A nanobody against a PUL domain-containing protein

The target was a PUL domain-containing protein from fabids, possibly a single domain of it.

Target sequence: MQDYAVLLIEKKDQEDQSQVLSAALVIVEEEILEVDSEFHVLVAIGSLMLDGLVRKIALDLDVEDIAKAAKASKDAKIAEVGVDIELLTKQS

Starting nanobody, numbered sequentially: QVQLVESGGGLVRPGGSLRLSCAASGSSIRVLYMGWYRQAPGKQRELVARIYSSGRTYYADSVKGRFTISRDNAKNAVYLQMNSLKPEDTAVYYCNALIRRGGRREYWGQGTQVTVSS

Computed backbone of the complex, before any changes:
């Protein structure tokens, strides 16, 4: 996931990053994931949102609900990345 | 239960125009994006155009200036106006959408053939 996120940051086409973002949002919401897998998908989402245009697309895709669910997790790593994603949704 | 209903394909000569339509059916849906992919024989499917809930649009470089995507939010419909068509635009065009009905799911139409030929 960290290596995957680094490769995504290097892509020039923001729409390719947005397609990966949309797939990640579906996966983290609709699939039953082991804790480590859920954490890595959430880290990938947050990493993609570092790009300002991709972040705006994440808002169009209702990423705030994903952050809210992650923040409520019993797992500390998942709750922390949920807070990180929420903070990204508030950047201008 | 959610269906994408697409129309508007056909045969056209180079330089001609076609308009594709796609509507999402179903109750209590929230459409996050709609758009089109296309797939020519022997090639990978590629994203052609997409419009997000905010109105943000995307176009592949190969269609910029010739294709225009638009939407009708009341009908949950999207339209692709294709002008100045070229033989390389020949493909099956698939409507695609990301839709919330509770959770998020990706939906695909069955595809409509566009053929640009002399």
């Amino acid at each position: 996931m960290q290596d995957y996120a680094v490769l995504l940051i290097e892509k020039k086409d923001q729409e390719d990053q947005s397609q990966v973002l949309s797939a990640a949002l579906v996966i983290v919401e609709e699939e039953i994931l082991e804790v480590d897998s859920e954490f890595h998908v959430l880290v990938a989402i947050g990493s993609l949102m570092l790009d300002g245009l991709v972040r705006k697309i994440a808002l169009d895709l209702d990423v705030e609900d994903i952050a809210k669910a992650a923040k409520a997790s019993k797992d500390a790593k998942i709750a922390e990345v949920g807070v990180d994603i929420e903070l990204l949704t508030k950047q201008s | 239960q959610v269906q994408l209903v697409e129309s508007g394909g056909g045969l056209v000569r180079p330089g001609g125009s076609l308009r594709l339509s796609c509507a999402a059916s179903g109750s209590s849906i929230r459409v996050l994006y709609m758009g089109w992919y296309r797939q020519a024989p022997g090639k990978q499917r590629e994203l052609v155009a997409r419009i997000y809930s905010s109105g943000r649009t995307y176009y592949a470089d190969s269609v910029k200036g010739r294709f225009t995507i638009s939407r009708d939010n009341a009908k949950n419909a999207v339209y692709l106006q294709m002008n100045s068509l070229k033989p390389e635009d020949t493909a099956v065009y698939y409507c695609n959408a990301l839709i919330r009905r509770g959770g998020r799911r990706e939906y695909w139409g069955q595809g409509t053939q566009v053929t640009v030929s002399s």

Every structure and binding effect described here was predicted by computation, not measured.

The first candidate combined L32I in CDR1 with Y52H in CDR2, and predicted affinity fell sharply. In the starting design, the binder's Leu32 had rested against target Leu61, while its Tyr52 hydrogen-bonded to Glu15 and lay against Ile57, Asp60 and Leu61. The candidate could not be placed reliably, and the starting design remained the current lead.

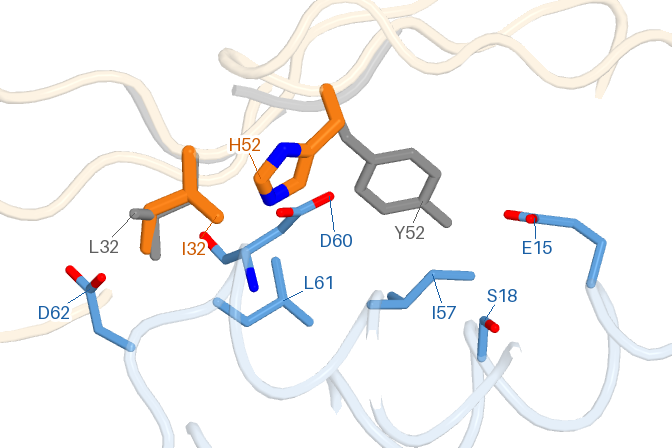
Y52H and L32I overlaid on the earlier pose near target Glu15, Ile57, Asp60 and Leu61, with old side chains gray, new ones orange and target residues blue. Each close-up shows one of several predicted models, with close polar atoms joined by dashes; the discussion ignores those that don't recur across predictions.

With S54A in CDR2, the modelled interaction got weaker. The serine hydroxyl had hydrogen-bonded to target Asp60, which alanine only grazed, and the binder's Tyr52 also lost its packing there. The missing hydrogen-bond donor probably explained the decline.

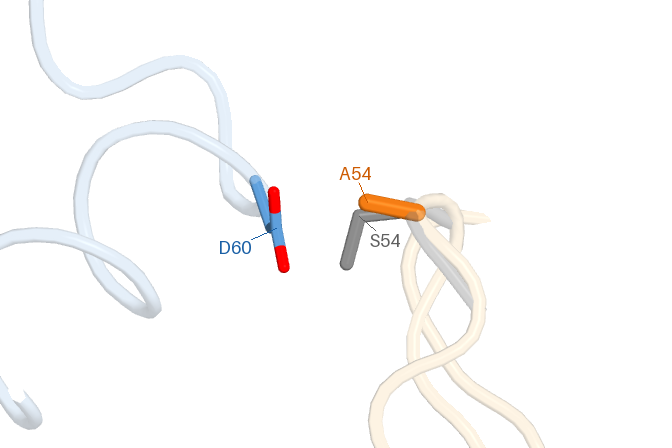
S54A beside target Asp60.

Pairing S54T with R104Y in CDR3 lowered predicted affinity greatly. The binder's Arg104 had formed a salt bridge with target Glu29, hydrogen-bonded to the backbone of Leu61 and Asp62, and packed against Ile66. Threonine retained a hydroxyl, whereas tyrosine gave up the charge, but no dependable pose emerged and their effects could not be separated.

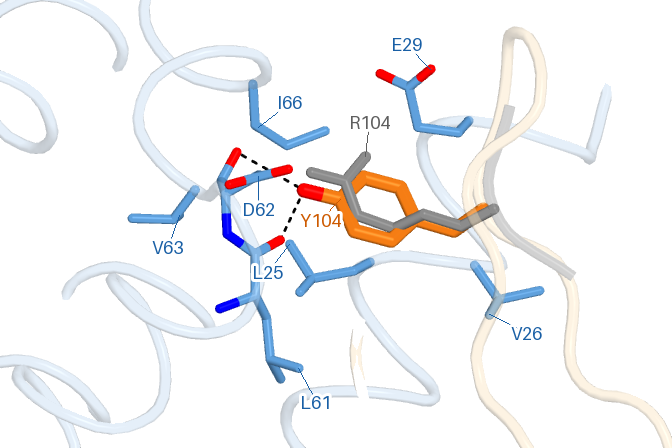
R104Y among target Glu29, Leu61, Asp62 and Ile66.

The next candidate joined Y52H to L98I in CDR3, and its modelled interaction was much weaker. The binder's Leu98 had only brushed target Ser22, Val26 and Leu61, making the more engaged Tyr52 the likelier source of the loss, although the pose was too uncertain to tell.

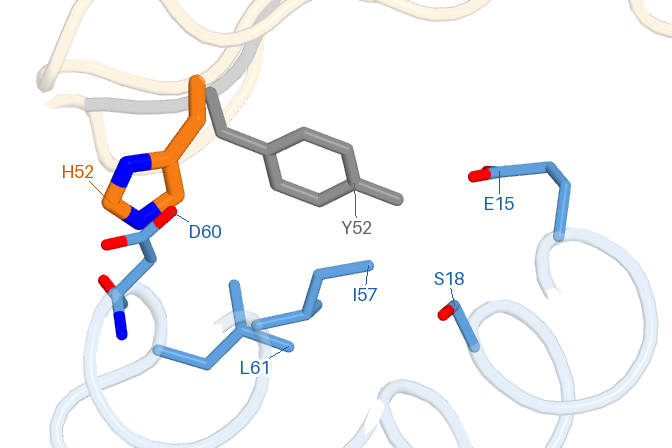
Y52H overlaid on the earlier pose near target Glu15, Ile57, Asp60 and Leu61.

Y52H alone brought a large fall in predicted affinity. Histidine still packed against target Asp60, but lost the hydrogen bond to Glu15 and the contacts with Ile57 and Leu61. The binder's Ser53 also lost its bond to the Asp60 backbone. The smaller, more polar ring apparently covered this hydrophobic patch poorly, which could account for both earlier candidates containing it.

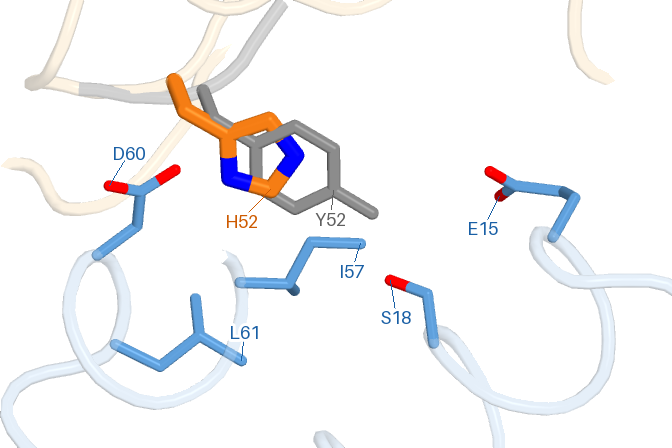
Y52H near target Glu15, Ile57, Asp60 and Leu61.

When R30F in CDR1 accompanied R104D, the modelled interaction got far weaker. The binder's Arg30 and Arg104 had formed salt bridges with target Asp62 and Glu29, respectively. No credible pose was found, plausibly because the pair removed positive charge and added a carboxylate opposite an acidic surface.

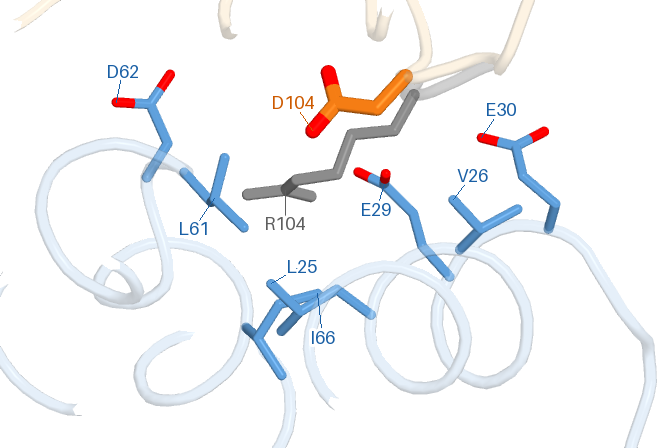
R104D overlaid on the earlier pose near target Glu29, Glu30 and Asp62.

R30Q together with S53V in CDR2 cut predicted affinity steeply. Glutamine scarcely reached target Asp62, arginine's former partner, and valine lay against Asp60 without serine's hydrogen bond to its backbone. Either loss could have mattered, as could the reduced packing of the binder's Arg100 and Arg104.

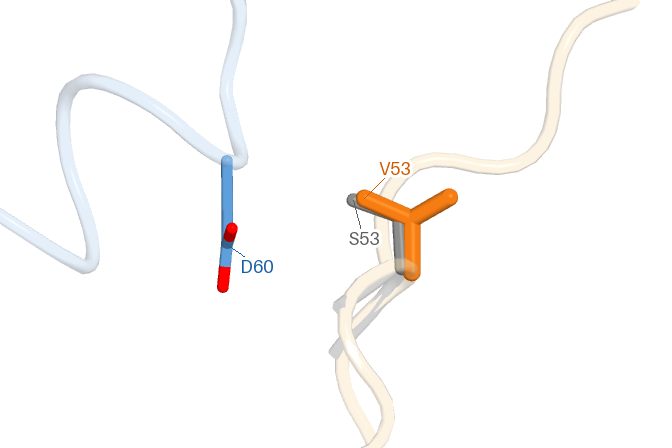
S53V beside target Asp60.

Predicted affinity fell with R56Y in CDR2. Arginine had lain along target Lys56 and formed a salt bridge with Asp60. Tyrosine instead packed against Leu53 and Ile57, and the binder's Ser53 lost its bond to the Asp60 backbone. The new hydrophobic contact seemingly did not repay the polar losses.

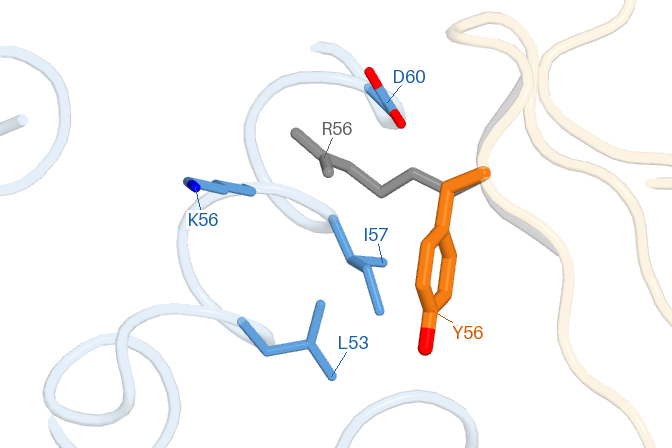
R56Y among target Leu53, Lys56, Ile57 and Asp60.

Combining R30H with R50Y in CDR2 made the modelled interaction weaker. The salt bridges to target Asp62 and Glu15 disappeared, leaving histidine marginally in contact with Asp62 and tyrosine with Gln19. The binder's Arg100 gained a salt bridge to Glu29 and its Arg104 shifted toward Leu25 and Val26, apparently without compensating.

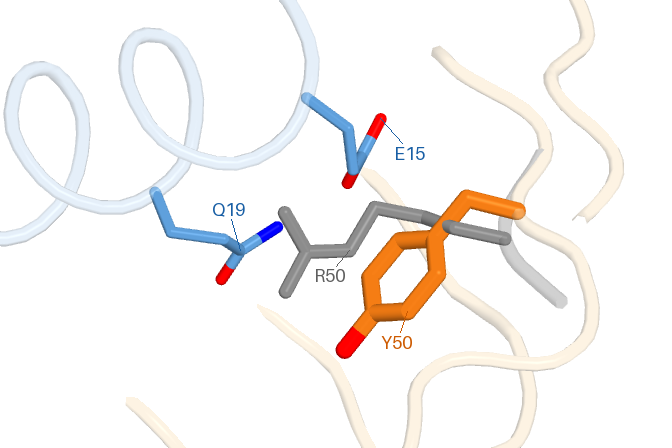
R50Y near target Glu15 and Gln19.

With G103P in CDR3, predicted affinity rose. Glycine had hardly met target Glu29 and Glu30, whereas the proline ring packed against Glu29. The binder's Tyr33 gained contact with Ser22, although its Arg104 lost a backbone hydrogen bond to Glu30. The added contact surface probably helped, and this candidate became the current lead.

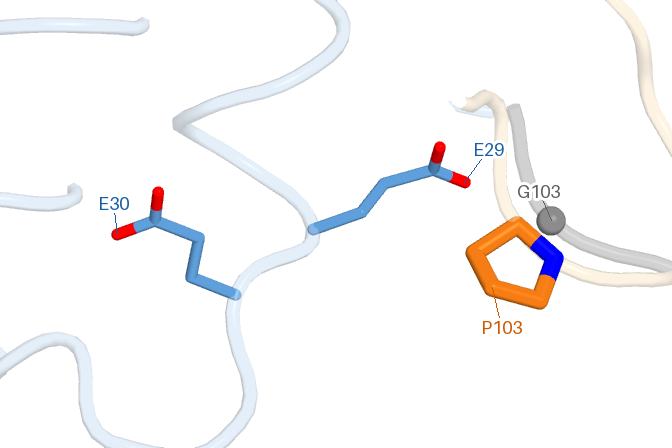
G103P beside target Glu29 and Glu30.

Y59H in CDR2 plus P103Y left predicted affinity about level. Neither residue at binder position 59 touched the target consistently, and Tyr103 packed against target Glu29 as proline had. This suggested that the contact mattered more than proline's rigidity. The current lead was retained.

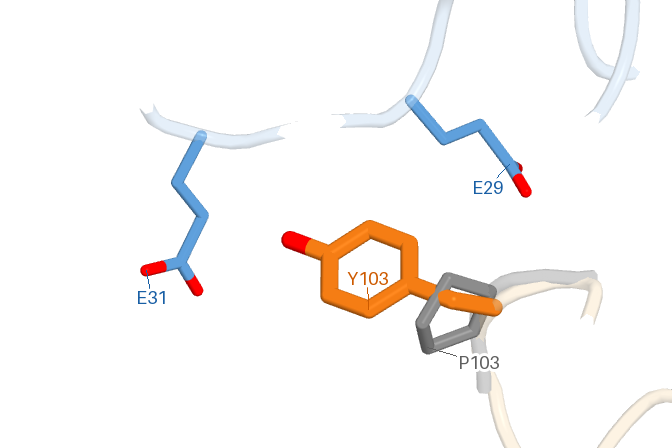
P103Y near target Glu29 and Glu31.

The modelled interaction got stronger when Y58G and Y59H were made together in CDR2. The binder's Tyr58 had packed against target Glu15, which Gly58 and His59 merely skimmed. Its Arg50 gained packing on Gln19 and a hydrogen bond to Ser22, while Tyr33 and Leu98 lost contact with target Leu61. Removing the bulky ring may have let the binder settle differently against the helix bearing Gln19. Both replacements entered the current lead.

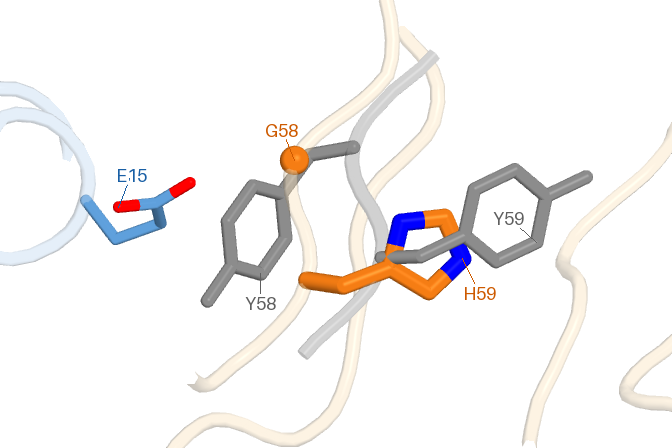
Y58G and Y59H near target Glu15.

Y33E in CDR1 sent predicted affinity sharply down. The tyrosine had rested against target Ser22, and with glutamate no trustworthy pose was obtained. Lost aromatic packing and an added negative charge facing an acidic target were both possible causes.

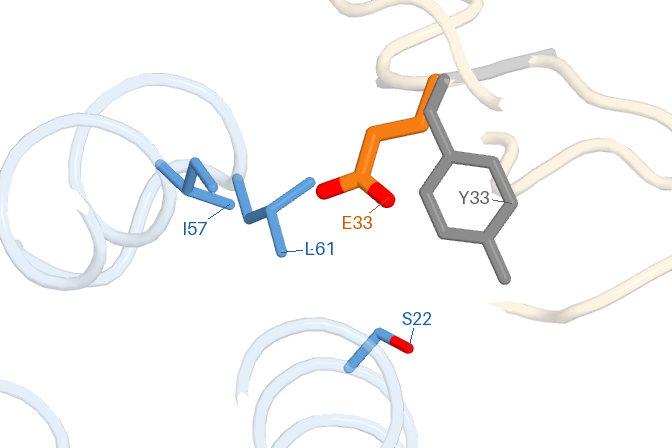
Y33E overlaid on the earlier pose near target Ser22, Ile57 and Leu61.

A candidate carrying R104D and E106D in CDR3 had a much weaker modelled interaction. The binder's Glu106 had only grazed target Val26, while its Arg104 paired with Glu29 and packed against Leu25, Asp62 and Ile66. The pose was unresolved, but the charge reversal seemed the likelier cause.

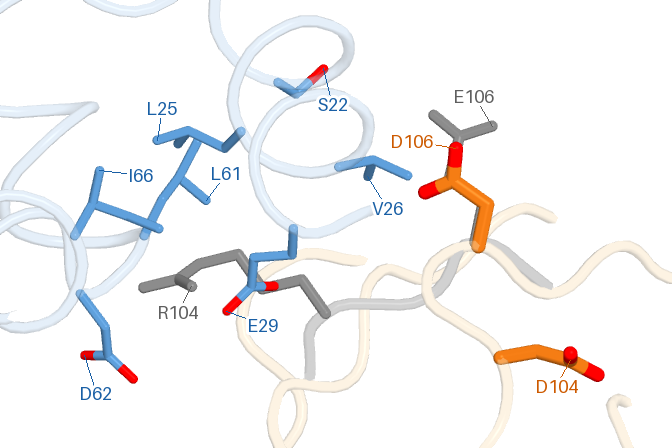
R104D and E106D overlaid on the earlier pose near target Leu25, Val26, Glu29 and Asp62.

S54N with R56S produced a large drop in predicted affinity. The binder's Asn54 still hydrogen-bonded to target Asp60, now through its own backbone, and Ser53 added bonds there. Ser56, however, made no lasting contact, forfeiting the salt bridge to Asp60, and packing on target Gln19 diminished. Neutral hydrogen bonds appeared not to make up for these losses.

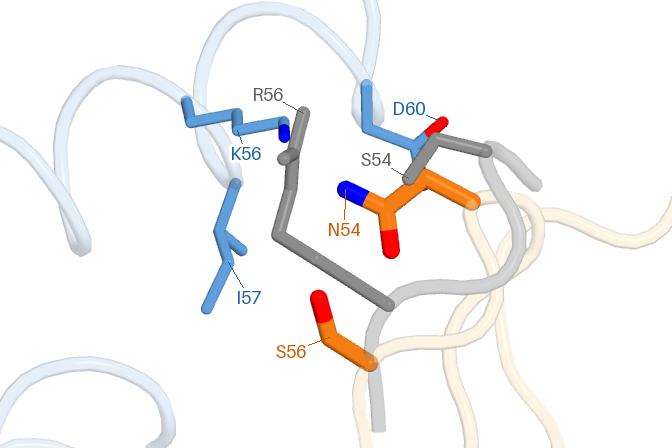
S54N and R56S near target Lys56, Ile57 and Asp60.

The modelled interaction got far weaker with R56D and, in CDR3, R100K. Lysine preserved arginine's salt bridges to target Asp62 and Asp65, but the binder's Asp56 put a negative charge beside target Asp60. Repulsion in place of attraction was the probable cause, though the binder's Arg50 and Pro103 also lost packing.

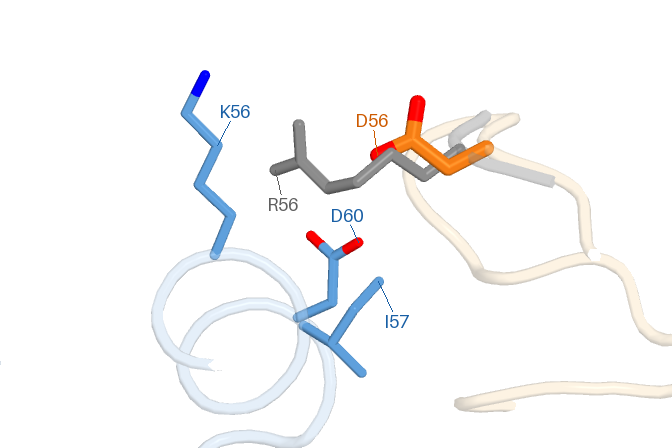
R56D near target Lys56, Ile57 and Asp60.

Reverting with H59Y left the modelled interaction essentially unchanged. Both side chains only brushed target Glu15, and the binder's Arg100 lost its packing on Asp62 without evident cost. Since this candidate kept Gly58, the earlier gain most likely came from Y58G. The current lead kept His59.

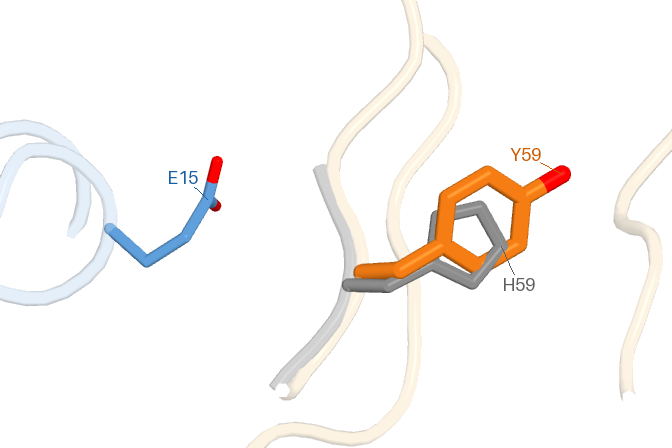
H59Y near target Glu15.

The best design overall carried Y58G, Y59H and G103P. Its predicted affinity was far above that of the start, and its interface was modelled with confidence.

Final sequence: QVQLVESGGGLVRPGGSLRLSCAASGSSIRVLYMGWYRQAPGKQRELVARIYSSGRTGHADSVKGRFTISRDNAKNAVYLQMNSLKPEDTAVYYCNALIRRGPRREYWGQGTQVTVSS

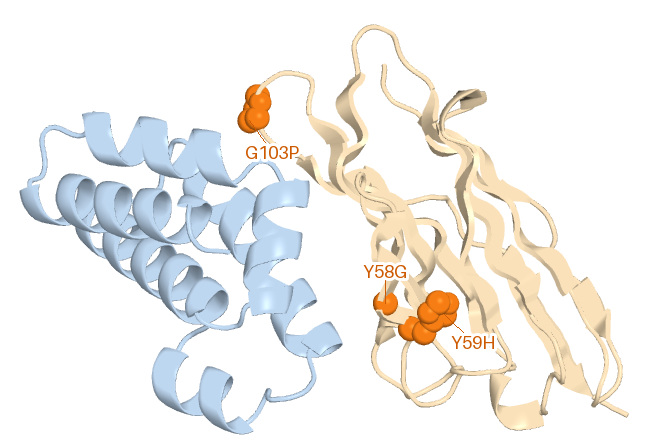
The final complex, with the target pale blue, the binder pale orange and the side chains that differ from the start as orange spheres.

The predictions favored a binder that met this target's acidic residues with positive charges and hydrogen-bond donors. At target Asp60, that meant binder Arg56 and the small hydroxyl side chains of Ser53 and Ser54. Binder Arg30 and Arg100 paired with target Asp62, Arg100 also with Asp65, and Arg104 with Glu29. The evidence for Arg30, Ser53, Arg100 and Arg104 was less direct, since they were replaced only in combinations.

Packing favored the binder's aromatic Tyr52 over target Ile57 and Leu61, Tyr33 against Ser22, and proline or tyrosine at position 103 against Glu29. Glycine was preferred to tyrosine at binder position 58, with Arg50 engaging target Ser18, Gln19 and Ser22, while position 59 accepted histidine or tyrosine. The predictions argued against histidine at binder position 52, removing the polar contacts to target Asp60, and placing acidic side chains at binder positions 33, 56 or 104.